The site on this target, a RusA family crossover junction endodeoxyribonuclease from Clostridioides mangenotii, poses a mixed chemical problem. A helix presents tyrosines and a leucine, which offer nonpolar surface, but lysines and arginines lie on either side. A binder, here a nanobody, has to cover the first kind of surface while accommodating charges that are costly to take out of water.

Target sequence: MKVEFTIPGECVSKDRPRFNNGHARTTDKTRYFEQSIKYLYGKRHYFEGLIIVSIDIYSKKPKNPSYIRPTKKDIDNMVKAVLDGLNGKAFKDDRYICELHASKHYSNDPRVEVTIEDLI

Starting nanobody: QVQLQESGGGLVQPGGSLRLSCAASGSIKDVPFFGWYRQAPGKQREQVATIIPEDITNYADSVKGRFTISRDNAKNTVYLQMNSLKPEDTAVYYCNAVEPTDDEPNKSSWGQGTQVTVSS

The predicted pose of the binder on its target:
Amino acid sequence: MKVEFTIPGECVSKDRPRFNNGHARTTDKTRYFEQSIKYLYGKRHYFEGLIIVSIDIYSKKPKNPSYIRPTKKDIDNMVKAVLDGLNGKAFKDDRYICELHASKHYSNDPRVEVTIEDLI
Amino acid sequence: QVQLQESGGGLVQPGGSLRLSCAASGSIKDVPFFGWYRQAPGKQREQVATIIPEDITNYADSVKGRFTISRDNAKNTVYLQMNSLKPEDTAVYYCNAVEPTDDEPNKSSWGQGTQVTVSS
């Protein structure tokens, strides 16, 4: 079984909570992102076994980038946000992911492309 | 797939208000994602405000506290209330809906856009 879907907008990074800053704002953006994944996934297949996950992240290109790929946010924190949104909706637990592929890119259409498939 | 039509754009002075409407061709009750985007001349299109089920919302930092996205399922319409408008809010505003499909990439629908001009 193979599922593909797209999450519109900029990916968030699941960073450590901060005190005395825009705390509510940071928490709201992460919570919103994870909730949007659950609704966008909808009635797609629920995976019950070992799975392979691919996550391709597309970020807005800044005016004068220092590199040809994004470096502002750590990819592992971005992946964590995506997986937390999928957890309990697409699969029981991310512990069943046996292969995880991730990439980040610049694009004029910021989004996250997700592929989930059975290992078989 | 819903068809979307924006209205309510126009010319307004700085500090003024406008309300944009996005009329859908069908029921919006089960649509998991609506967004307002804007594109200024020579700039990339940017996400301004989004709304998901249970009227959970998210805003770009540049409009937070000034703009409010809402939806009326009975009228199949999504709104963007824009207060305290600034010249930098000048753009074409687009309505977007994203619908899940069974195990395929999401379907995205866009309106034609409505011009908002903030100038004294």

Each chain is numbered sequentially, without an antibody numbering scheme. All structures and effects on binding are predictions, presumably reasonable but never measured. Every edit is to the binder and is made on the best design so far.

## Design 1: CDR3

Thr101→Arg replaces a residue whose backbone hydrogen-bonds to the target's Arg44. Once it is introduced, the nanobody is predicted to bind more weakly, and the edit is dropped. The backbone bond survives and the arginine finds no new partner. Positive charge beside Arg44 may carry a cost, though the contacts do not show one.

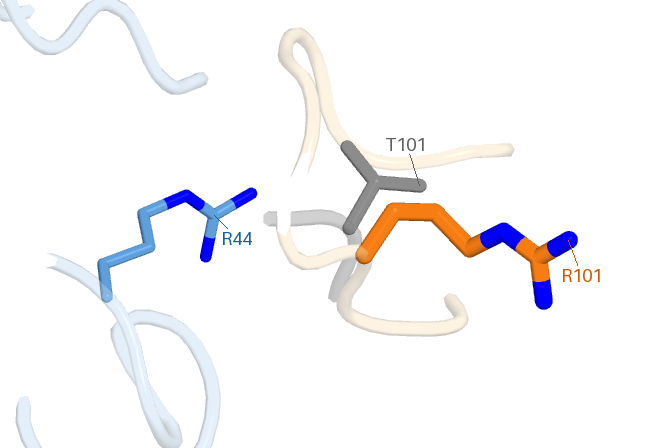
Thr101→Arg beside target Arg44, with the old side chain gray, the new one orange and target residues blue, as in all close-ups. Here and below, any dashes link polar atoms that lie close in one sampled model; the description keeps to bonds found in a majority of the models.

## Design 2: CDR3

Pro105→Asn replaces a proline resting against the target's Glu4. When it enters the starting design, predicted binding is greatly weakened, so proline stays. No reliable bound arrangement emerges. Proline restricts the backbone, and its loss may leave CDR3 less well shaped for the site.

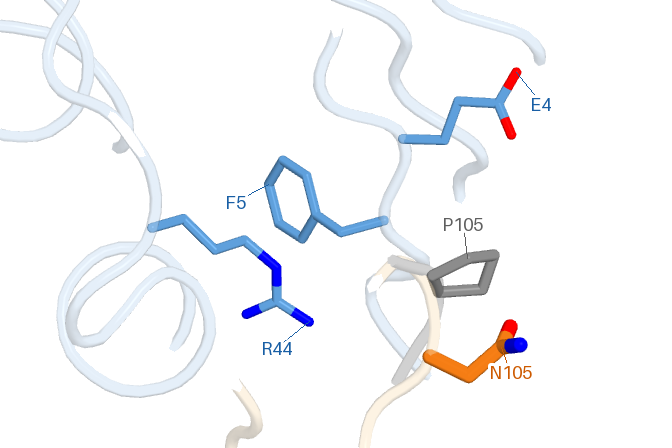
Pro105→Asn with target Glu4, Phe5 and Arg44.

## Design 3: CDR1 and CDR2

In Phe33→Trp + Pro53→Ile + Glu54→Val, the phenylalanine lies against the target's Pro8 and Leu40, the proline meets its Tyr39, and the glutamate only brushes that ring. Under these edits, computed affinity moves downward, and none is kept.

Trp33 retains Pro8 and hydrogen-bonds to target Tyr32 but leaves Leu40. Ile53 still meets Tyr39, Val54 has no consistent partner, and the binder's Tyr59 loses its backbone bond to target Lys29. The larger ring may fit poorly, but its effect is not isolated.

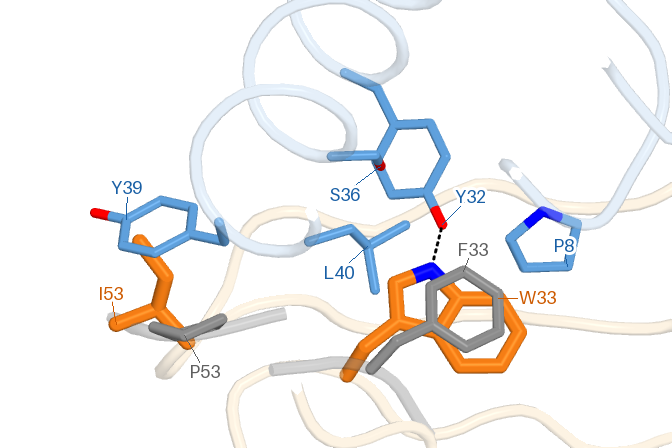
Phe33→Trp and Pro53→Ile with target Pro8, Tyr32, Tyr39 and Leu40.

## Design 4: CDR2 and CDR3

Thr57→Arg + Glu104→Leu changes a residue that grazes the target's Tyr32 and one whose backbone bonds to its Arg44. The predicted effect is unfavorable, and the starting design stands.

Both local contacts persist, and binder Thr50 now also leans on Tyr32. However, the binder's Phe33 leaves target Pro8, and its Gln44 and Asn106 lose hydrogen bonds to target Asn108 and Thr6. These scattered losses suggest a less well seated binder.

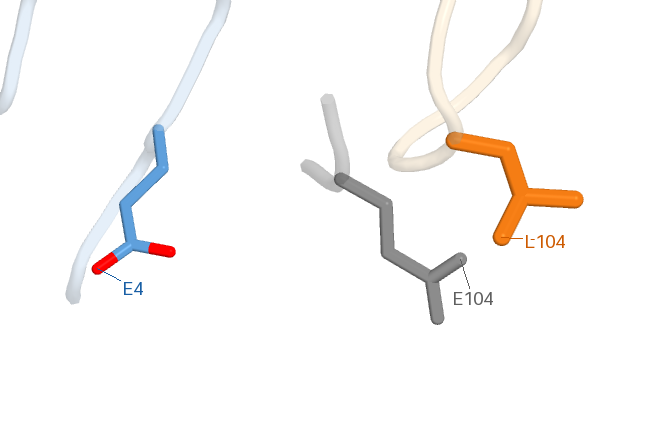
Glu104→Leu near target Glu4.

## Design 5: all three CDRs

Pro32→Ala + Ile56→Ser + Glu104→Gly alters residues that respectively touch the target's Tyr39, touch its Tyr32 and bond through the backbone to its Arg44. With these edits, predicted binding comes out stronger, and this becomes the best design so far.

All three contacts survive, and Ala32 also reaches target Leu40, which binder Phe33 gives up. Binder Asn106 switches its hydrogen bond from the backbone of target Thr6 to that of Leu40. Smaller residues may let the loops settle closer, though no single edit can be credited.

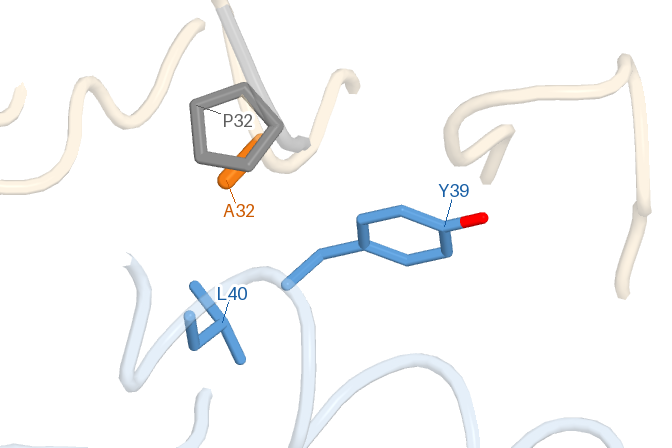
Pro32→Ala against target Tyr39 and Leu40.

## Design 6: CDR2

Ser56→Asp + Thr57→Leu replaces two neighbors of the target's Tyr32, the serine firmly against it and the threonine hardly in reach. Once both are introduced, the nanobody becomes a weaker predicted binder, and the pair is discarded.

Asp56 keeps Tyr32 and forms a salt bridge with target Arg31, while Leu57 only skims target Thr27 and Tyr32. An exposed salt bridge often barely repays the water it displaces, and the leucine probably buries little.

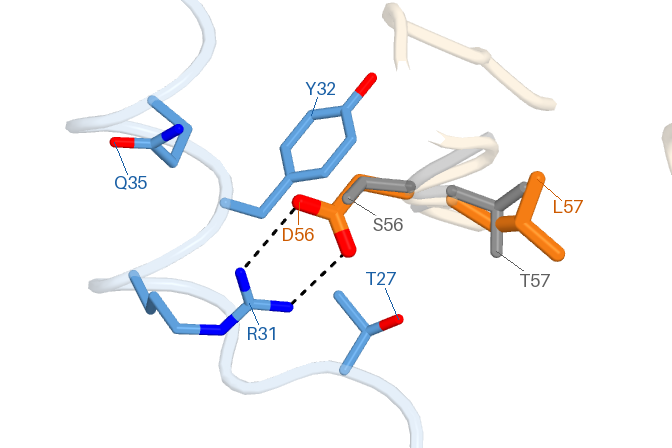
Ser56→Asp and Thr57→Leu with target Thr27, Arg31, Tyr32 and Gln35.

## Design 7: CDR2

Ser56→Leu + Asn58→Ile removes two polar residues from the target's Tyr32; the asparagine also hydrogen-bonds to its Lys29. When they enter the best design so far, modelled binding is greatly weakened, and neither is retained.

Leu56 spreads over target Arg31, Tyr32 and Gln35, and Ile58 touches Lys29 and Tyr32. Yet Lys29 loses its hydrogen bonds to both binder position 58 and the backbone of binder Tyr59. Added nonpolar contact, here and elsewhere, apparently cannot compensate for taking polar partners from a lysine.

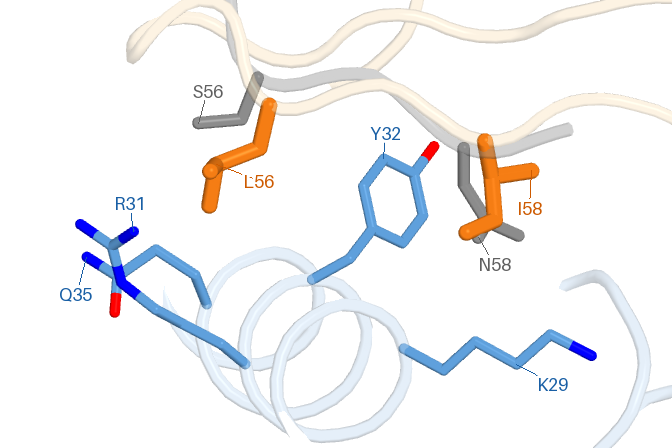
Ser56→Leu and Asn58→Ile with target Lys29, Arg31, Tyr32 and Gln35.

## Design 8: CDR3

Pro105→Asn is tried on the current background, where the proline only grazes the target's Arg44. Under this edit, predicted affinity falls steeply, and proline stays.

Asn105 brushes target Glu4 and Arg44, and the neighboring binder Asn106 loses its bond to the backbone of target Leu40. So large a cost at a residue with so little contact suggests that proline's job is to shape the loop.

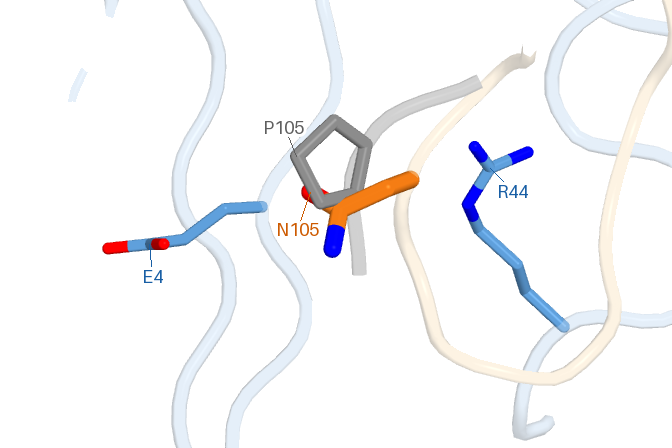
Pro105→Asn with target Glu4 and Arg44.

## Design 9: CDR2

Pro53→Met + Ser56→Trp + Asn58→Tyr enlarges the residue on the target's Tyr39 and two on its Tyr32, including the partner of its Lys29. The computed effect is unfavorable, and the set is dropped.

The binder shifts position. Met53 leaves Tyr39 and merely skims target Gln35, Trp56 meets target Arg31 and Tyr32, and Tyr58 keeps Tyr32 without bonding to Lys29. Binder Phe33 and Pro100 gain contacts, but binder Thr50 and Tyr59 lose their hydrogen bonds. The added bulk probably pushes CDR2 out of register.

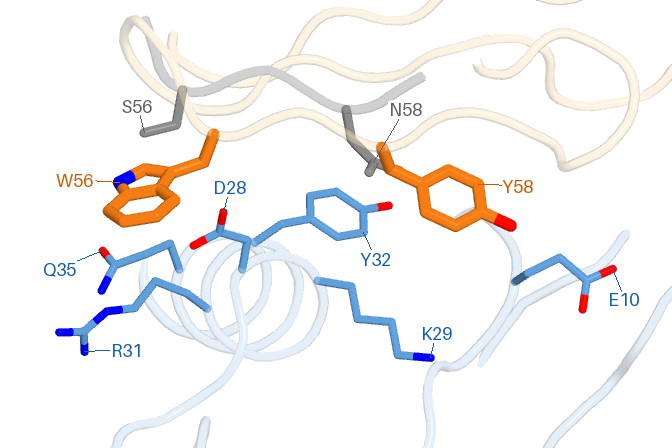
Ser56→Trp and Asn58→Tyr with target Lys29, Arg31, Tyr32 and Gln35.

## Design 10: CDR2

In Thr50→Val + Ser56→Ala + Tyr59→Trp, the threonine hydrogen-bonds to the target's Tyr32, the serine rests on that ring, and the binder's tyrosine bonds through its backbone to target Lys29. With these edits, predicted binding comes out far weaker, and all are discarded.

The complex cannot be modelled with confidence, so there are no contacts to read. Valine has threonine's shape without its hydroxyl, making the Tyr32 bond one suspect among the three changes.

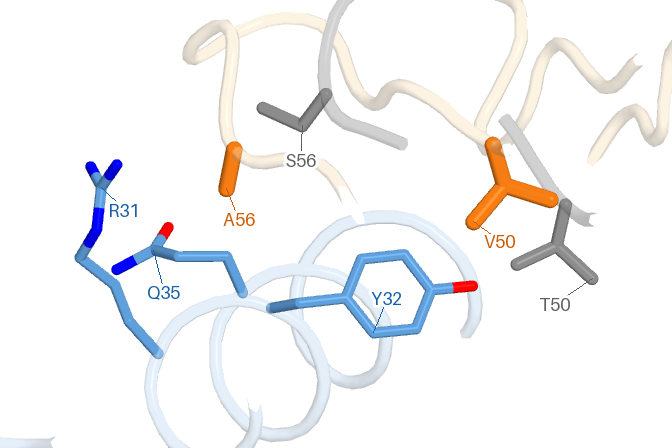
Ser56→Ala and Thr50→Val with target Arg31, Tyr32 and Gln35.

## Design 11: CDR3

Thr101→Arg returns, with the threonine now only lightly touching the target's Tyr41 and Arg44. Once it is introduced, the nanobody is expected to bind less tightly, and threonine stays.

Arg101 makes a backbone bond to Arg44, binder Glu54 gains a hydrogen bond to target Tyr39, and binder Lys64 moves away from the like charge of target Lys29. These changes look helpful and do not explain the loss.

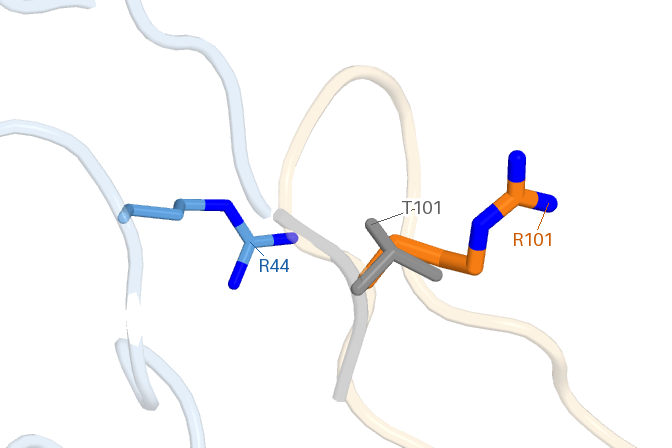
Thr101→Arg beside target Arg44.

## Design 12: CDR1

Phe33→Met replaces a ring that now rests only on the target's Pro8. When it is introduced, predicted binding improves, giving a new best design so far.

Met33 contacts target Leu40 instead, and binder Lys64 is no longer close to target Lys29. This lone edit can take the credit. A slim, flexible nonpolar chain probably fits the space better than a rigid ring, consistent with the earlier tryptophan result.

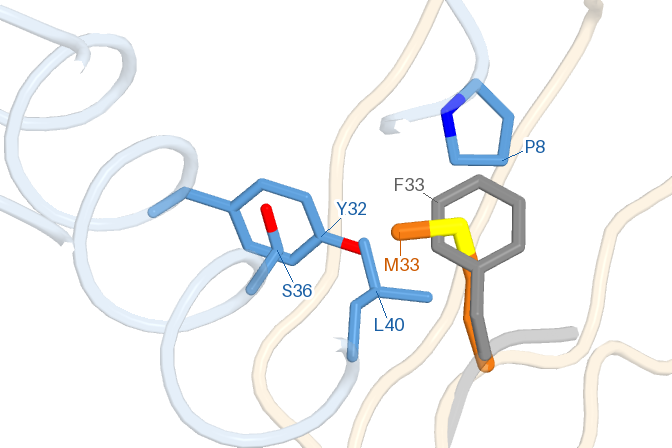
Phe33→Met with target Pro8, Tyr32, Ser36 and Leu40.

## Design 13: CDR2 and CDR3

Asn58→Met + Pro100→Trp replaces the asparagine that engages the target's Lys29 and Tyr32, and a proline lying against its Gly42. Under this pair, computed affinity drops sharply, and neither edit is kept.

The model finds no convincing placement for the binder. Losing the Lys29 bond or forcing a large ring against the target's backbone could each be responsible.

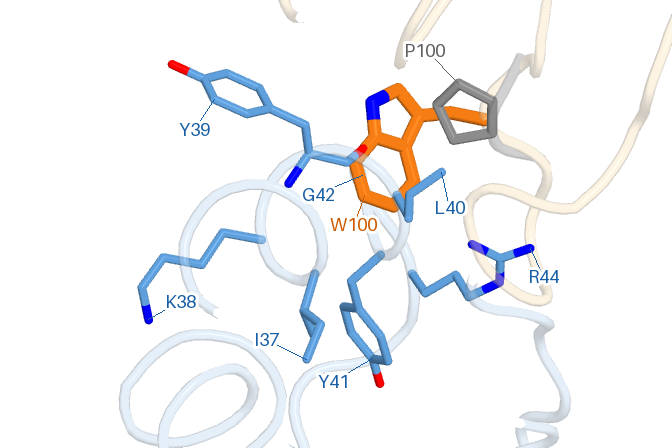
Pro100→Trp, laid onto the earlier design's pose, with target Tyr39, Leu40, Gly42 and Arg44.

## Design 14: CDR3

Thr101→Gly + Asp102→Glu changes two residues at the fringe of the target's Arg44, the aspartate also brushing its Lys43. The pair has essentially no predicted effect and is not carried forward.

Both new residues only skim Arg44, and binder Asn106 trades the backbone of target Leu40 for that of Thr6. These side chains seem to contribute little.

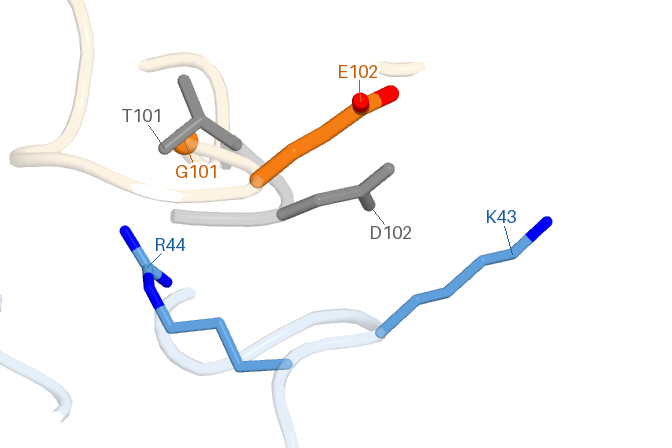
Thr101→Gly and Asp102→Glu with target Lys43 and Arg44.

## Design 15: CDR3

Thr101→Arg is now tested alongside Met33, with the threonine in faint contact with the target's Arg44. With this edit, predicted binding comes out about equal to the best design so far, which stays unchanged.

Arg101 again bonds to Arg44 through its backbone. Its cost appears to depend on the background, but its side chain never gains a partner.

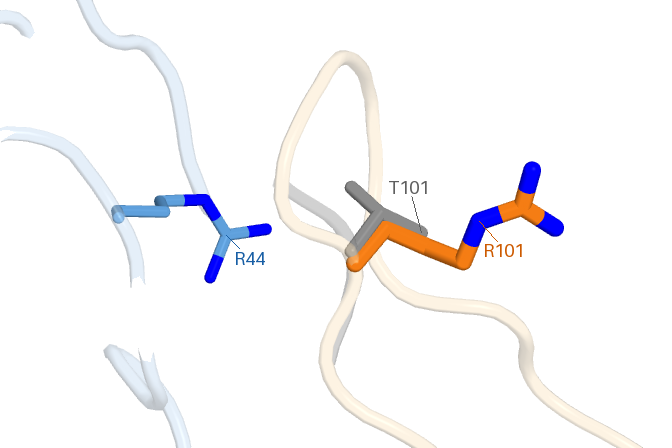
Thr101→Arg near target Arg44.

## Design 16: CDR2 and CDR3

Glu54→Asp + Asp102→Ile edits two acids with only glancing contacts, the first with the target's Tyr39 and the second with its Lys43 and Arg44. Once they are introduced, the nanobody becomes a tighter predicted binder and the best design so far.

Asp54 settles against Tyr39, Ile102 stays peripheral, and binder Met33 now reaches target Pro8 as well as Leu40. The shorter acid may seat CDR2 better, but the isoleucine's share cannot be separated.

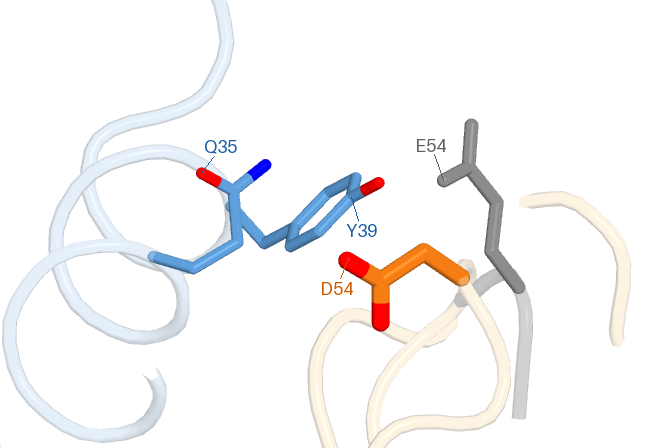
Glu54→Asp with target Gln35 and Tyr39.

## Design 17: CDR2

Thr50→Ile + Asp54→Ile replaces the hydrogen-bond partner of the target's Tyr32 and the acid on its Tyr39. When both are introduced, modelled binding is greatly weakened, and they are dropped.

Ile50 touches Tyr32 but cannot hydrogen-bond to it, Ile54 meets target Gln35 and Tyr39, and binder Asn58 loses its bond to target Lys29. As with valine at position 50, the missing hydroxyl is a plausible cause, though not an isolated one.

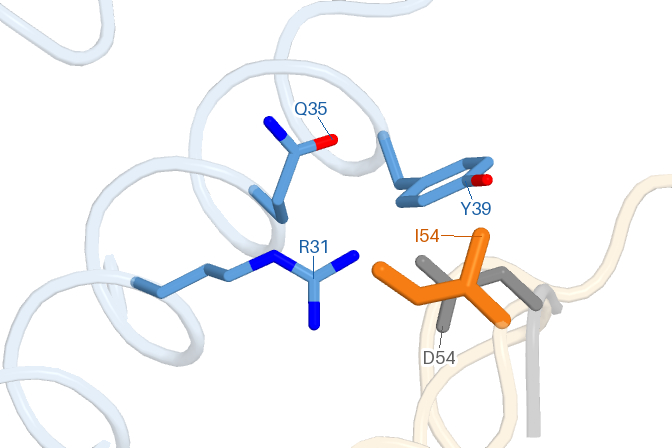
Asp54→Ile with target Arg31, Gln35 and Tyr39.

## Design 18: CDR2 and CDR3

In Ile51→His + Ser56→Leu + Pro100→Met, the isoleucine grazes the target's Tyr32, the serine sits against it, and the proline covers its Gly42. Under these edits, predicted affinity moves far downward, and none is retained.

His51 remains marginal, Leu56 adds target Gln35, and Met100 moves to target Tyr39. Binder Asp54 even gains hydrogen bonds to Gln35 and Tyr39. The contacts do not account for the drop, which may reflect disturbed loop structure.

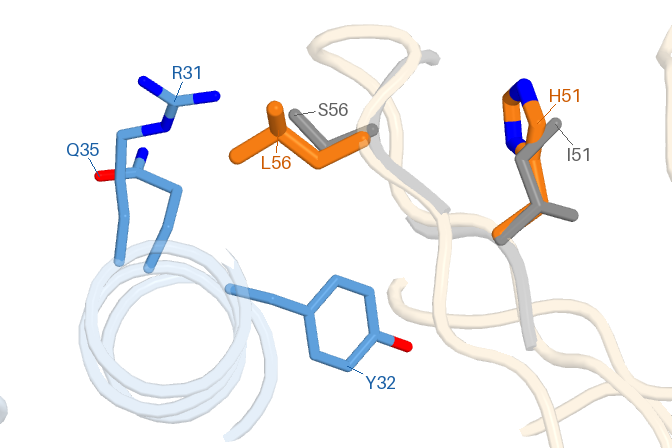
Ser56→Leu and Ile51→His with target Arg31, Tyr32 and Gln35.

## Design 19: CDR2

Ile52→Val + Tyr59→Lys changes a residue spanning the target's Tyr32, Gln35, Ser36 and Tyr39, and one whose backbone bonds to its Lys29. Predicted binding is about the same, and the pair is not adopted.

Val52 loses only Gln35, Lys59 just brushes Lys29, and binder Asp54 gains a backbone bond to Tyr39. Small losses and gains may cancel.

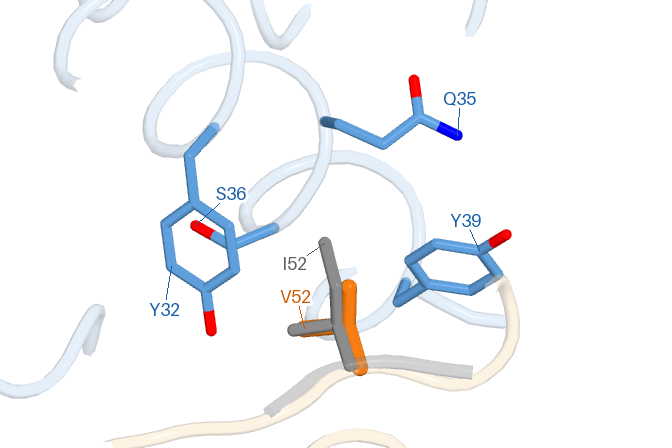
Ile52→Val with target Tyr32, Gln35, Ser36 and Tyr39.

## What this target wants

The best overall is design 16, predicted to bind far better than the start. It carries Pro32→Ala + Phe33→Met + Glu54→Asp + Ile56→Ser + Asp102→Ile + Glu104→Gly, and its interface is modelled with confidence.

Final sequence: QVQLQESGGGLVQPGGSLRLSCAASGSIKDVAMFGWYRQAPGKQREQVATIIPDDSTNYADSVKGRFTISRDNAKNTVYLQMNSLKPEDTAVYYCNAVEPTIDGPNKSSWGQGTQVTVSS

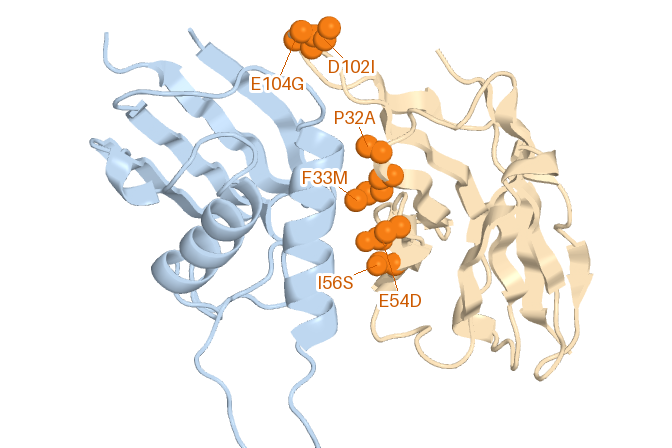
The final complex, with the target pale blue, the binder pale orange and side chains that differ from the start as orange spheres.

The predictions favor modest nonpolar side chains over the target's Pro8, Tyr39 and Leu40, supplied by the binder's Ala32, Met33, Pro53 and Val98, with isoleucine or valine at position 52 along the helix. In CDR2 they favor compact polar residues: Thr50 bonding to target Tyr32, Ser56 against that ring, Asn58 bonding to target Lys29, and Asp54 on target Tyr39.

In CDR3 they favor keeping Pro105 and probably Pro100, with the binder's Gly104 backbone and Asn106 holding target Arg44. The framework's Gln44 adds a hydrogen bond to target Asn108, while binder positions 101 and 102 look more tolerant.

The predictions argue against bulky or nonpolar replacements at binder positions 50, 54, 56 and 58, and show no benefit from arginine at 101. Most of these preferences come from combined edits; only Met33, Pro105 and the arginine at 101 are tested alone. Extra contacts are a poor guide here, since several designs gain them and are still predicted to bind more weakly.